# An antibody Fv against a cyanobacterial ferritin-like protein

## The starting interface

The target is a ferritin-like diiron domain-containing protein from Cyanobacteriota, possibly just one domain of it.

Target sequence: MTATGSERAMSNLEYDLLTALHHKAEAVKAYETYINDAQSMDSQPCVELFQKLREQDKQQAQEIRQHLQEVMQKGKM

Starting Fv: VH: QVQLQQSGAELAKPGASVNLSCKASGYSLTDPNMHWVKQRPGQGLEWIGYINLNRGPTSYNQQFKDKATLTADKSSSTAYMQLSRLTYEDSSVYYCARYLLSKSLTYLGMAVWGTGTTVTVSS VL: DVLMTQIPLSLPVSLGDQASISCRSSQNLQDASGNNYLEWYLQKPGQSPKLLIYKASNRASGVPDRFSGSGSGTDFTLKISRVEAEDLGVYYCFQLLYIPKTFGSGTKLEIK

This is the structural model for those sequences.
Amino acid sequence: MTATGSERAMSNLEYDLLTALHHKAEAVKAYETYINDAQSMDSQPCVELFQKLREQDKQQAQEIRQHLQEVMQKGKM
Amino acid sequence: QVQLQQSGAELAKPGASVNLSCKASGYSLTDPNMHWVKQRPGQGLEWIGYINLNRGPTSYNQQFKDKATLTADKSSSTAYMQLSRLTYEDSSVYYCARYLLSKSLTYLGMAVWGTGTTVTVSS
Amino acid sequence: DVLMTQIPLSLPVSLGDQASISCRSSQNLQDASGNNYLEWYLQKPGQSPKLLIYKASNRASGVPDRFSGSGSGTDFTLKISRVEAEDLGVYYCFQLLYIPKTFGSGTKLEIK
């Protein structure tokens, strides 16, 4: 991000929270594929690992989303 | 609950082939892989391999790679095993089995078994 | 192939006795997360195998609490605290971490 404040759709903080949320959402989606791949190889350890990682990223995404909402509300930080 | 319905007993001559089926029915969280197990009369259990009922990948115990061919029909939730070039050593009970899953996709063991299909190879 | 050695091969007991069955794997069955990929089965005459224990120590649904599994890595034990008539049959351990997946040779639990 190298644009000036007048060229941006949002503040750097708002952009960073949105970008972090996006990356977590993409990871959650990717783990669905990884779970299927692990099942195709009959790897019970990897299925359970990817499910655990997916749940962790889902929880992190929920927290980021809450903070993004608060930052989007004027007067909160 | 999940049930595995296996096809009926087979009598075949040496050199022939037989086709066994295993149909999954019911609604429980189960792993998509259908496992196959052989048991000769009075003998122990041998793992043959699995087929993924959703996507089709297979894996075989190398000892059975030239003996067994696993296929599946996803639309009917049915797995098939063809045993080829039968010999007297192929006379056995053949089981299909599946793993149970919790809602959180943790494995609860291979708890679902068919009742077995007896194959008898006789002149 | 992973060799699964069961001891004893035959275990005569009286009803009410404690029974103990050993299973040794030629390879470590513990993964990086500490789970042990070892299952125990009971097969009664004329029946399909019935799951007793998964991940070395967890009882499957409906299995009485007189059955317990223990051990880690390469050495595993199934114990029956008080043998009942319905417990008679052949017990198998099974490893599922390595291809091909392999069963132990079996332990026949029978009345003296």

All structures and binding outcomes here are computer predictions, not measurements. Numbering is sequential along each chain. Antibody residues are labelled VH or VL, and the others belong to the target.

The Fv straddles two helical stretches joined by a turn at target D42. That aspartate hydrogen-bonds with VH N33 and forms a salt bridge with VL K101. Before the turn, VH Y50 hydrogen-bonds to the backbone of S40, and VH R55 pairs with D37. After it, VH Y107 lies across Q44, V47 and E48, VL Y37 rests on P45, and VL K55 pairs with E48.

Each step mutates the parent, the best design so far, and is compared with it.

## CDR-H2 and CDR-H3 along the helices

Step 1, VH P57R+S104N+VL I99L, is thought to leave the Fv better able to bind the target. VH P57 touches only S40, whereas the longer arginine also reaches M41 and donates a hydrogen bond to the S40 backbone. VH 104 only grazes Q51 and VL 99 makes no lasting contact, before or after. Nearby, VH D31 gains a hydrogen bond to Q39, while VH R55 loses one to the N36 backbone. The arginine is the likeliest contributor, although it is not tested alone. This variant becomes the parent.

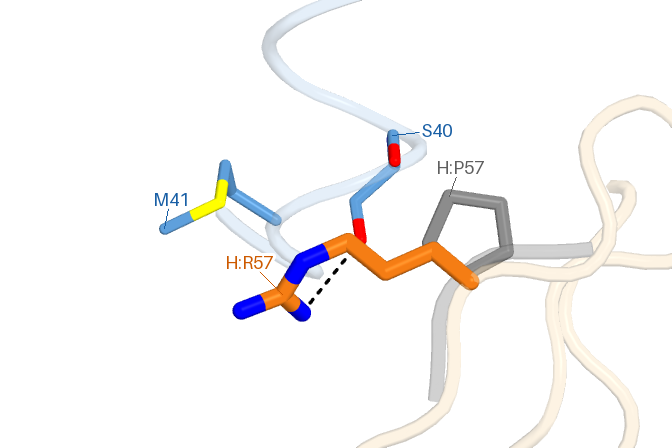
VH P57R beside target S40 and M41, with the old side chain gray, the new one orange and target residues blue. Throughout, dashed lines are the polar contacts of just the one model drawn; a bond that most other predictions lack is treated as absent in the text.

Step 2 introduces VH R57Q+T106S+Y107T, which is predicted to be strongly unfavorable. VH Q57 gives up M41 and the S40 backbone bond, while VH S106 still touches E48. VH T107 keeps the backbone bond to E48 and adds a hydrogen bond to Q44, but no longer packs against V47 or E48. A small polar side chain probably cannot replace the ring's broad surface. The parent stays.

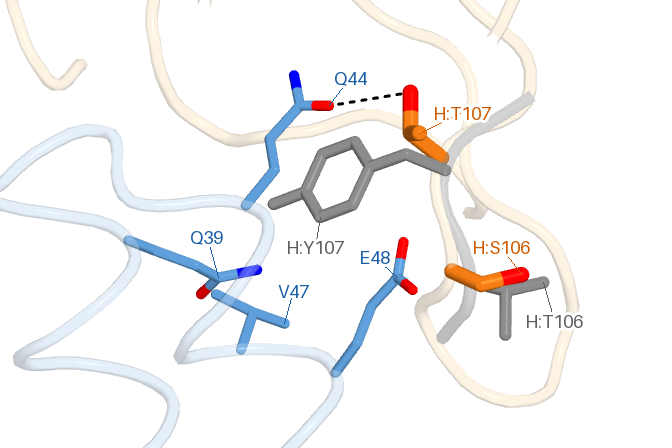
VH Y107T and T106S with target Q39, Q44, V47 and E48.

In step 3, predicted binding with VH R55E+T106N worsens. VH E55 hydrogen-bonds to S40 but loses the packing on N36 and D37 and the salt bridge to D37. VH N106 largely withdraws from E48. Reversing a charge near an aspartate is a plausible cause, and neither mutation is kept.

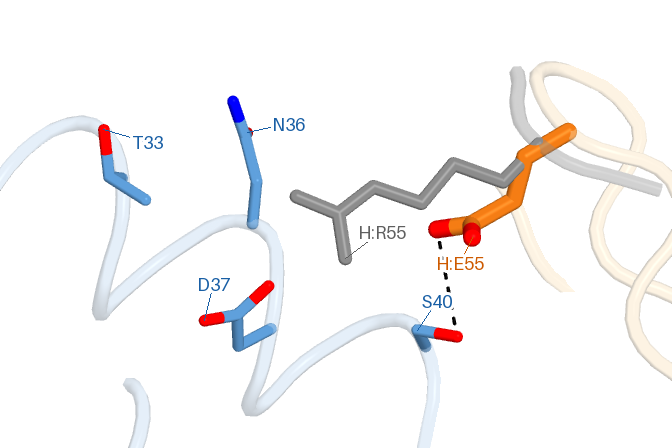
VH R55E with target T33, N36, D37 and S40.

Step 4 makes VH R57H+L101R, and against the parent its modelled hold on the target is far looser. VH H57 keeps the S40 backbone bond but loses the packing on S40 and M41. VH L101 only brushes Q39, whereas arginine there bonds to Q44, packs on V47 and pairs with E48. Meanwhile VH Y107 loses V47, perhaps displaced by the arginine. Despite its new polar contacts, the variant is dropped.

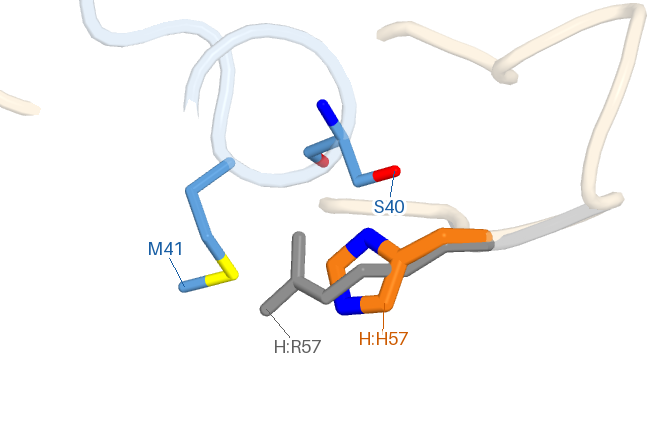
VH R57H with target S40 and M41.

## The rim at target I35 and Q51

After step 5, VH D31L+L105W+VL K101H, the interface is plausibly much less stable. In the parent, VH D31 bonds to Q39, VH L105 packs on I35 and Q51, and VL K101 pairs with D42. The variant has no reliable pose, so its contacts cannot be read. Tryptophan may be too bulky, and mostly neutral histidine is a poor substitute for lysine's charge. The parent stands.

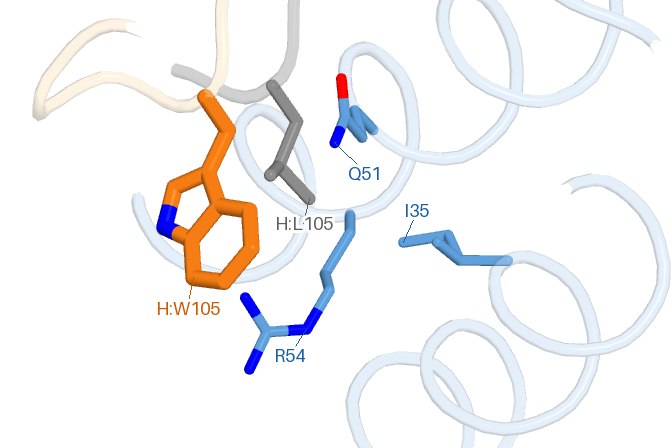
VH L105W with target I35, Q51 and R54.

Step 6, VH P32V+L105I, is expected to leave the Fv less able to bind. VH V32 packs on Q39 as proline does, but VH I105 keeps only Q51 and loses I35. Isoleucine branches closer to the backbone than leucine, which may shorten its reach toward that hydrophobic partner. The pair is discarded.

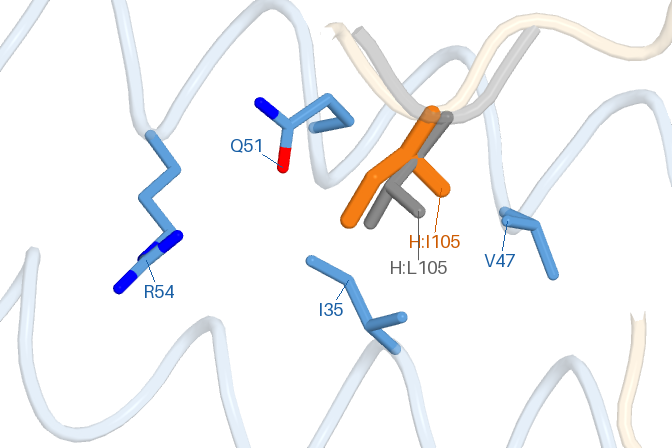
VH L105I with target I35, V47, Q51 and R54.

## Around the turn at target D42

Step 7 brings VH D31G+Y50P, computed to be highly unfavorable. VH G31 removes a negative charge near D42, but also the hydrogen bond to Q39. VH P50 still touches D42 but has no hydroxyl for the S40 backbone, and VH R57 loses its bond there too. Proline may also distort the strand. The parent is retained.

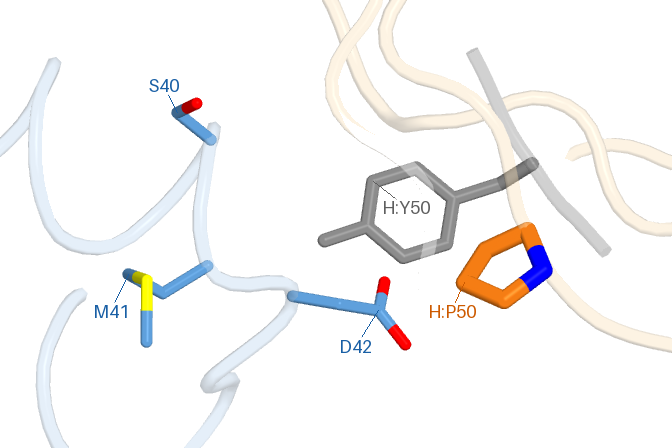
VH Y50P with target S40, M41 and D42.

In step 8, predicted binding with VH L101H+VL Y37M worsens sharply, and no dependable pose emerges. The parent's VL Y37 lies against P45, and aromatic rings stack well on proline, so flexible methionine may fit poorly. VH L101 has little target contact to lose, but could help shape its loop. Both mutations are set aside.

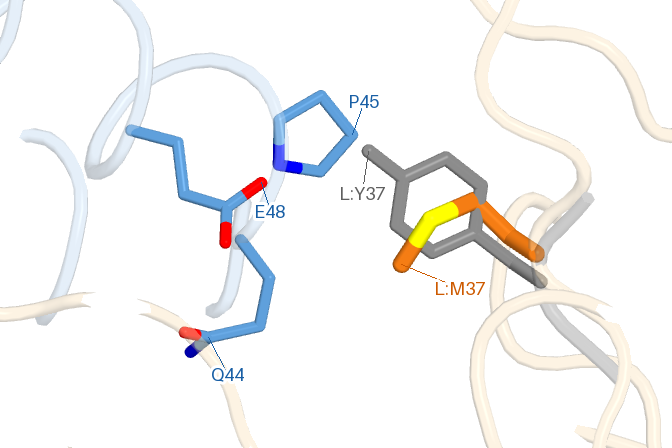
VL Y37M with target Q44, P45 and E48.

Step 9 makes VH N33S+Y107F, whose predicted grip is much looser than the parent's. Its pose is too uncertain to interpret. VH N33 bridges the Q39 backbone and D42, a span serine may be too short for. Phenylalanine preserves the ring of VH Y107 but drops its hydroxyl. Either change could matter, and neither is kept.

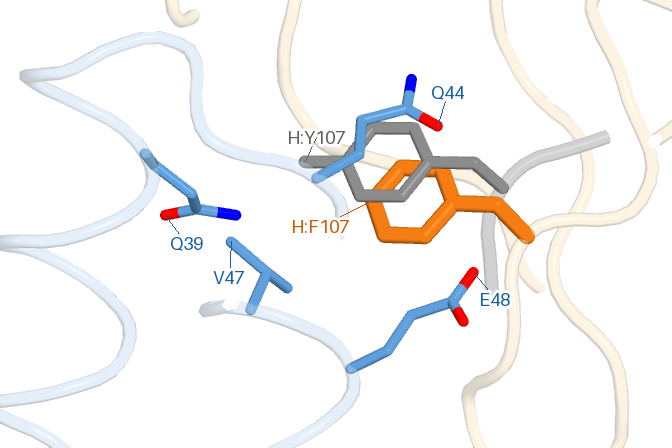
VH Y107F with target Q39, Q44, V47 and E48.

With step 10, VH S28T+P32Y+R57P, the modelled interface is plausibly less stable. VH 28 remains without steady contact, and VH Y32 keeps the packing on Q39 and adds a backbone hydrogen bond to it, while VH D31 loses its own. Restoring VH P57 forfeits M41 and the S40 backbone bond, consistent with arginine having helped in step 1. The parent is unchanged.

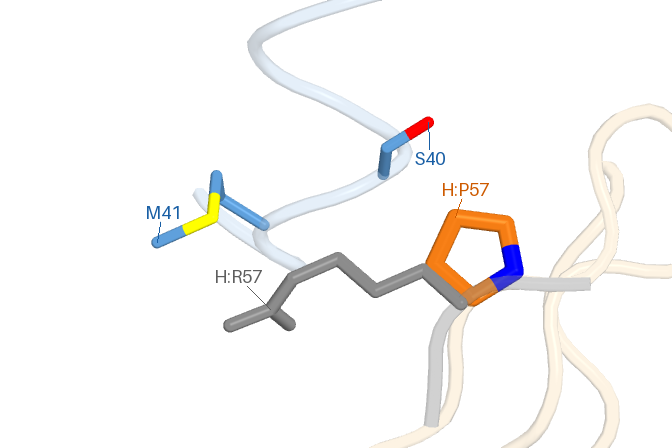
VH R57P with target S40 and M41.

Step 11, VH Y50F+Y99D, is thought to leave the Fv far less able to bind, with no trustworthy pose. Phenylalanine lacks the hydroxyl that VH Y50 offers the S40 backbone. Aspartate replaces the VH Y99 ring that packs on Q44, and may be repelled by this acidic site. The variant is dropped.

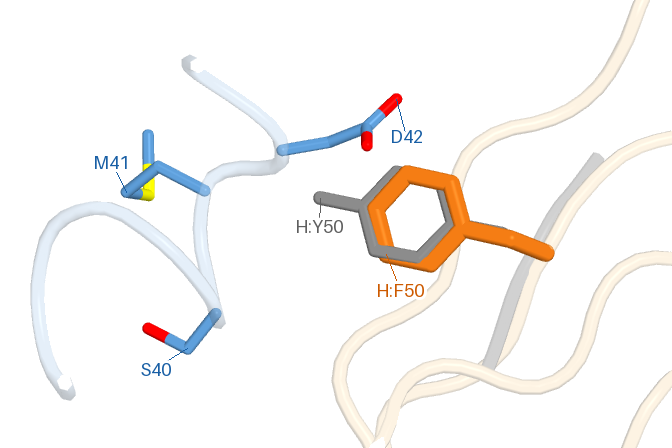
VH Y50F with target S40, M41 and D42.

Step 12 combines VH N52H+R55T+VL K101G and is predicted to be very unfavorable. No pose is well defined. The mutations alter the VH N52 contact with S40 and remove the cations facing D37 and D42, so lost charge pairing is a reasonable explanation. None is carried forward.

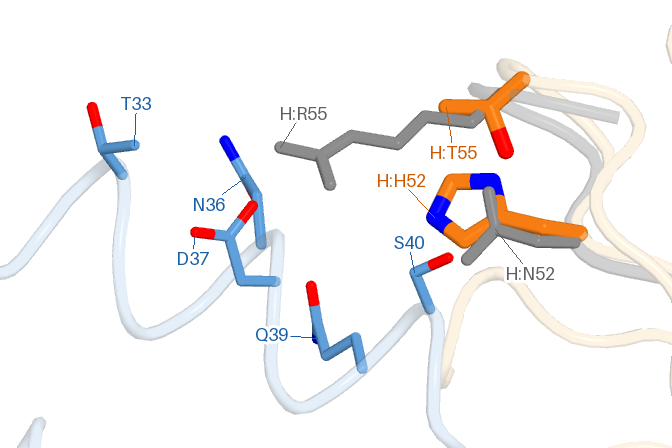
VH R55T and N52H, laid onto the parent's pose, with target T33, N36, D37, Q39 and S40.

In step 13, computed binding with VH R57P+Y107L falls steeply, and the pose becomes uncertain. VH 57 again loses the side chain that reaches M41, and leucine offers no flat face for Q44, V47 and E48. The decline exceeds that of step 10, which shares the proline, hinting that the ring matters. The parent remains.

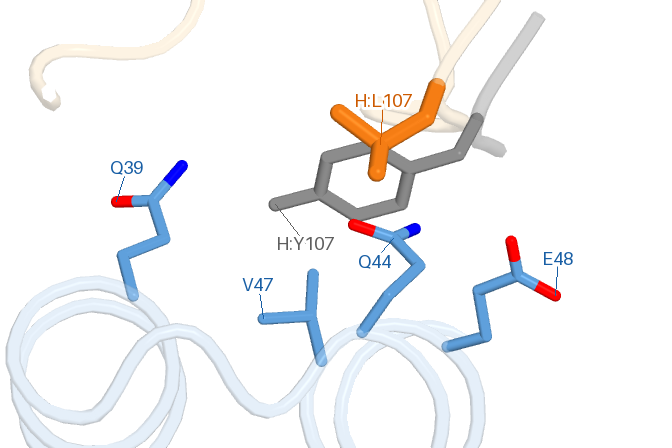
VH Y107L with target Q39, Q44, V47 and E48.

## The VL loops and the centre of the site

Step 14 makes VL D31A+L96A, and relative to the parent its predicted hold is firmer. VL D31 only skims P45, whereas alanine packs against it. VL A96 largely gives up leucine's contact with Q44, but VL Y37 now packs on Q44 and hydrogen-bonds to E48, and VL L97 meets P45. Smaller side chains may let the neighbours settle closer, and removing a negative charge may suit the acidic surface. Both mutations enter the new parent.

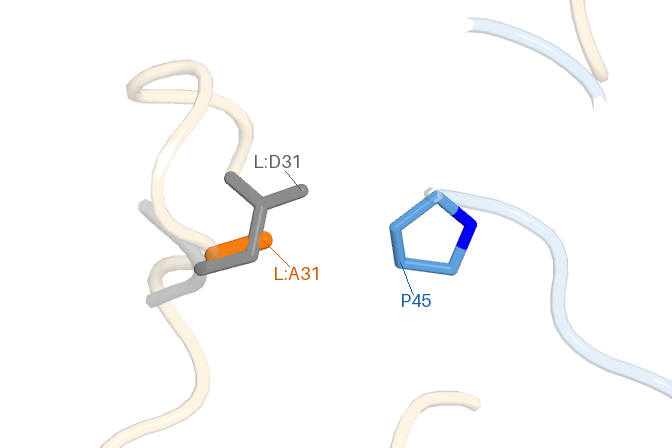
VL D31A with target P45.

After step 15, VH L101I+VL K101N, the interface is plausibly far less stable, and no convincing pose is found. Neutral asparagine cannot reproduce the VL K101 salt bridge to D42. The VH change looks mild, and this position only brushes Q39, but it cannot be ruled out. The step 14 parent stays.

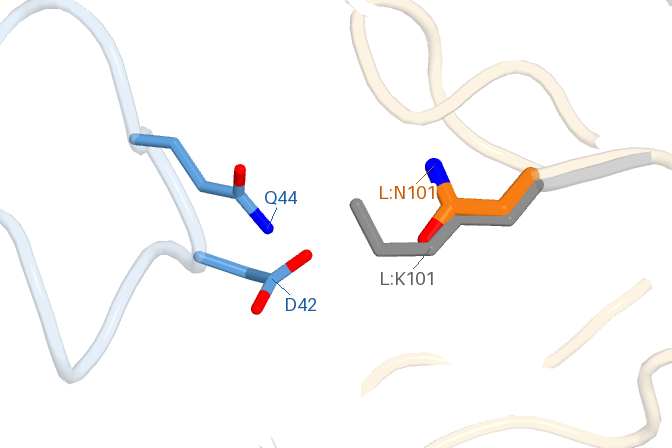
VL K101N, laid onto the parent's pose, with target D42 and Q44.

Step 16, VH Y50H+N52H+Y107T, is expected to leave the Fv much less able to bind, again without a reliable pose. VH N52 only grazes Q39 and S40, but the tyrosines contact both sides of the turn. Histidine may fall short of the S40 backbone, and threonine covers little of the following helix. The parent is kept.

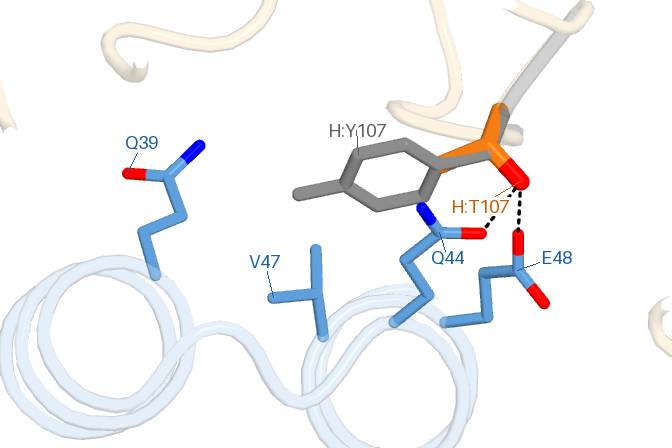
VH Y107T with target Q39, Q44, V47 and E48.

## The assembled interface

The best design is the step 14 variant, carrying VH P57R+S104N and VL D31A+L96A+I99L. It is predicted to bind far better than the start, with a moderately confident interface.

Final Fv: VH: QVQLQQSGAELAKPGASVNLSCKASGYSLTDPNMHWVKQRPGQGLEWIGYINLNRGRTSYNQQFKDKATLTADKSSSTAYMQLSRLTYEDSSVYYCARYLLSKNLTYLGMAVWGTGTTVTVSS VL: DVLMTQIPLSLPVSLGDQASISCRSSQNLQAASGNNYLEWYLQKPGQSPKLLIYKASNRASGVPDRFSGSGSGTDFTLKISRVEAEDLGVYYCFQALYLPKTFGSGTKLEIK

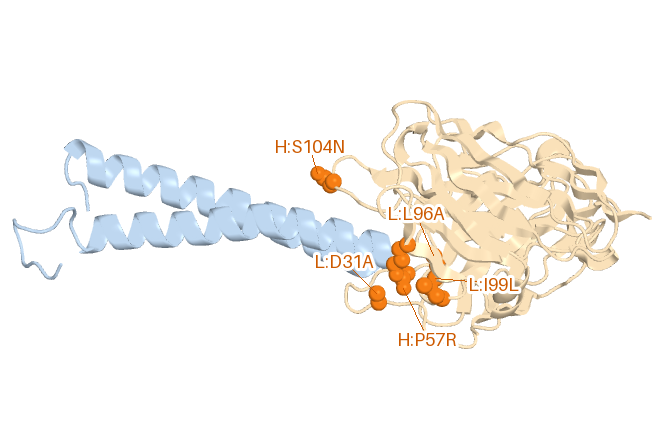
The final complex, with the target pale blue, the Fv pale orange and side chains that differ from the start as orange spheres.

## What this target wants

The predictions favor positive charges facing the target's acids: VH R55 at D37, VL K101 at D42 and VL K55 at E48. Around the turn, they favor hydrogen bonding from VH N33 and VH Y50, and a long VH R57 across S40 and M41, although its backbone bond is absent from the final model.

Along Q44 to E48, they favor tyrosines at VH 99, VH 107 and VL 37, with small residues at VL 31 and VL 96 beside them. Leucine at VH 105 suits I35 and Q51.

They disfavor removing those cations, replacing the tyrosines, or adding acidic side chains. Variants changing VH L101 also fare badly, despite its slight contact. Because every step combines mutations, these preferences are inferences, best supported where several variants agree, as at VH 50, VH 57, VH 107 and VL 101.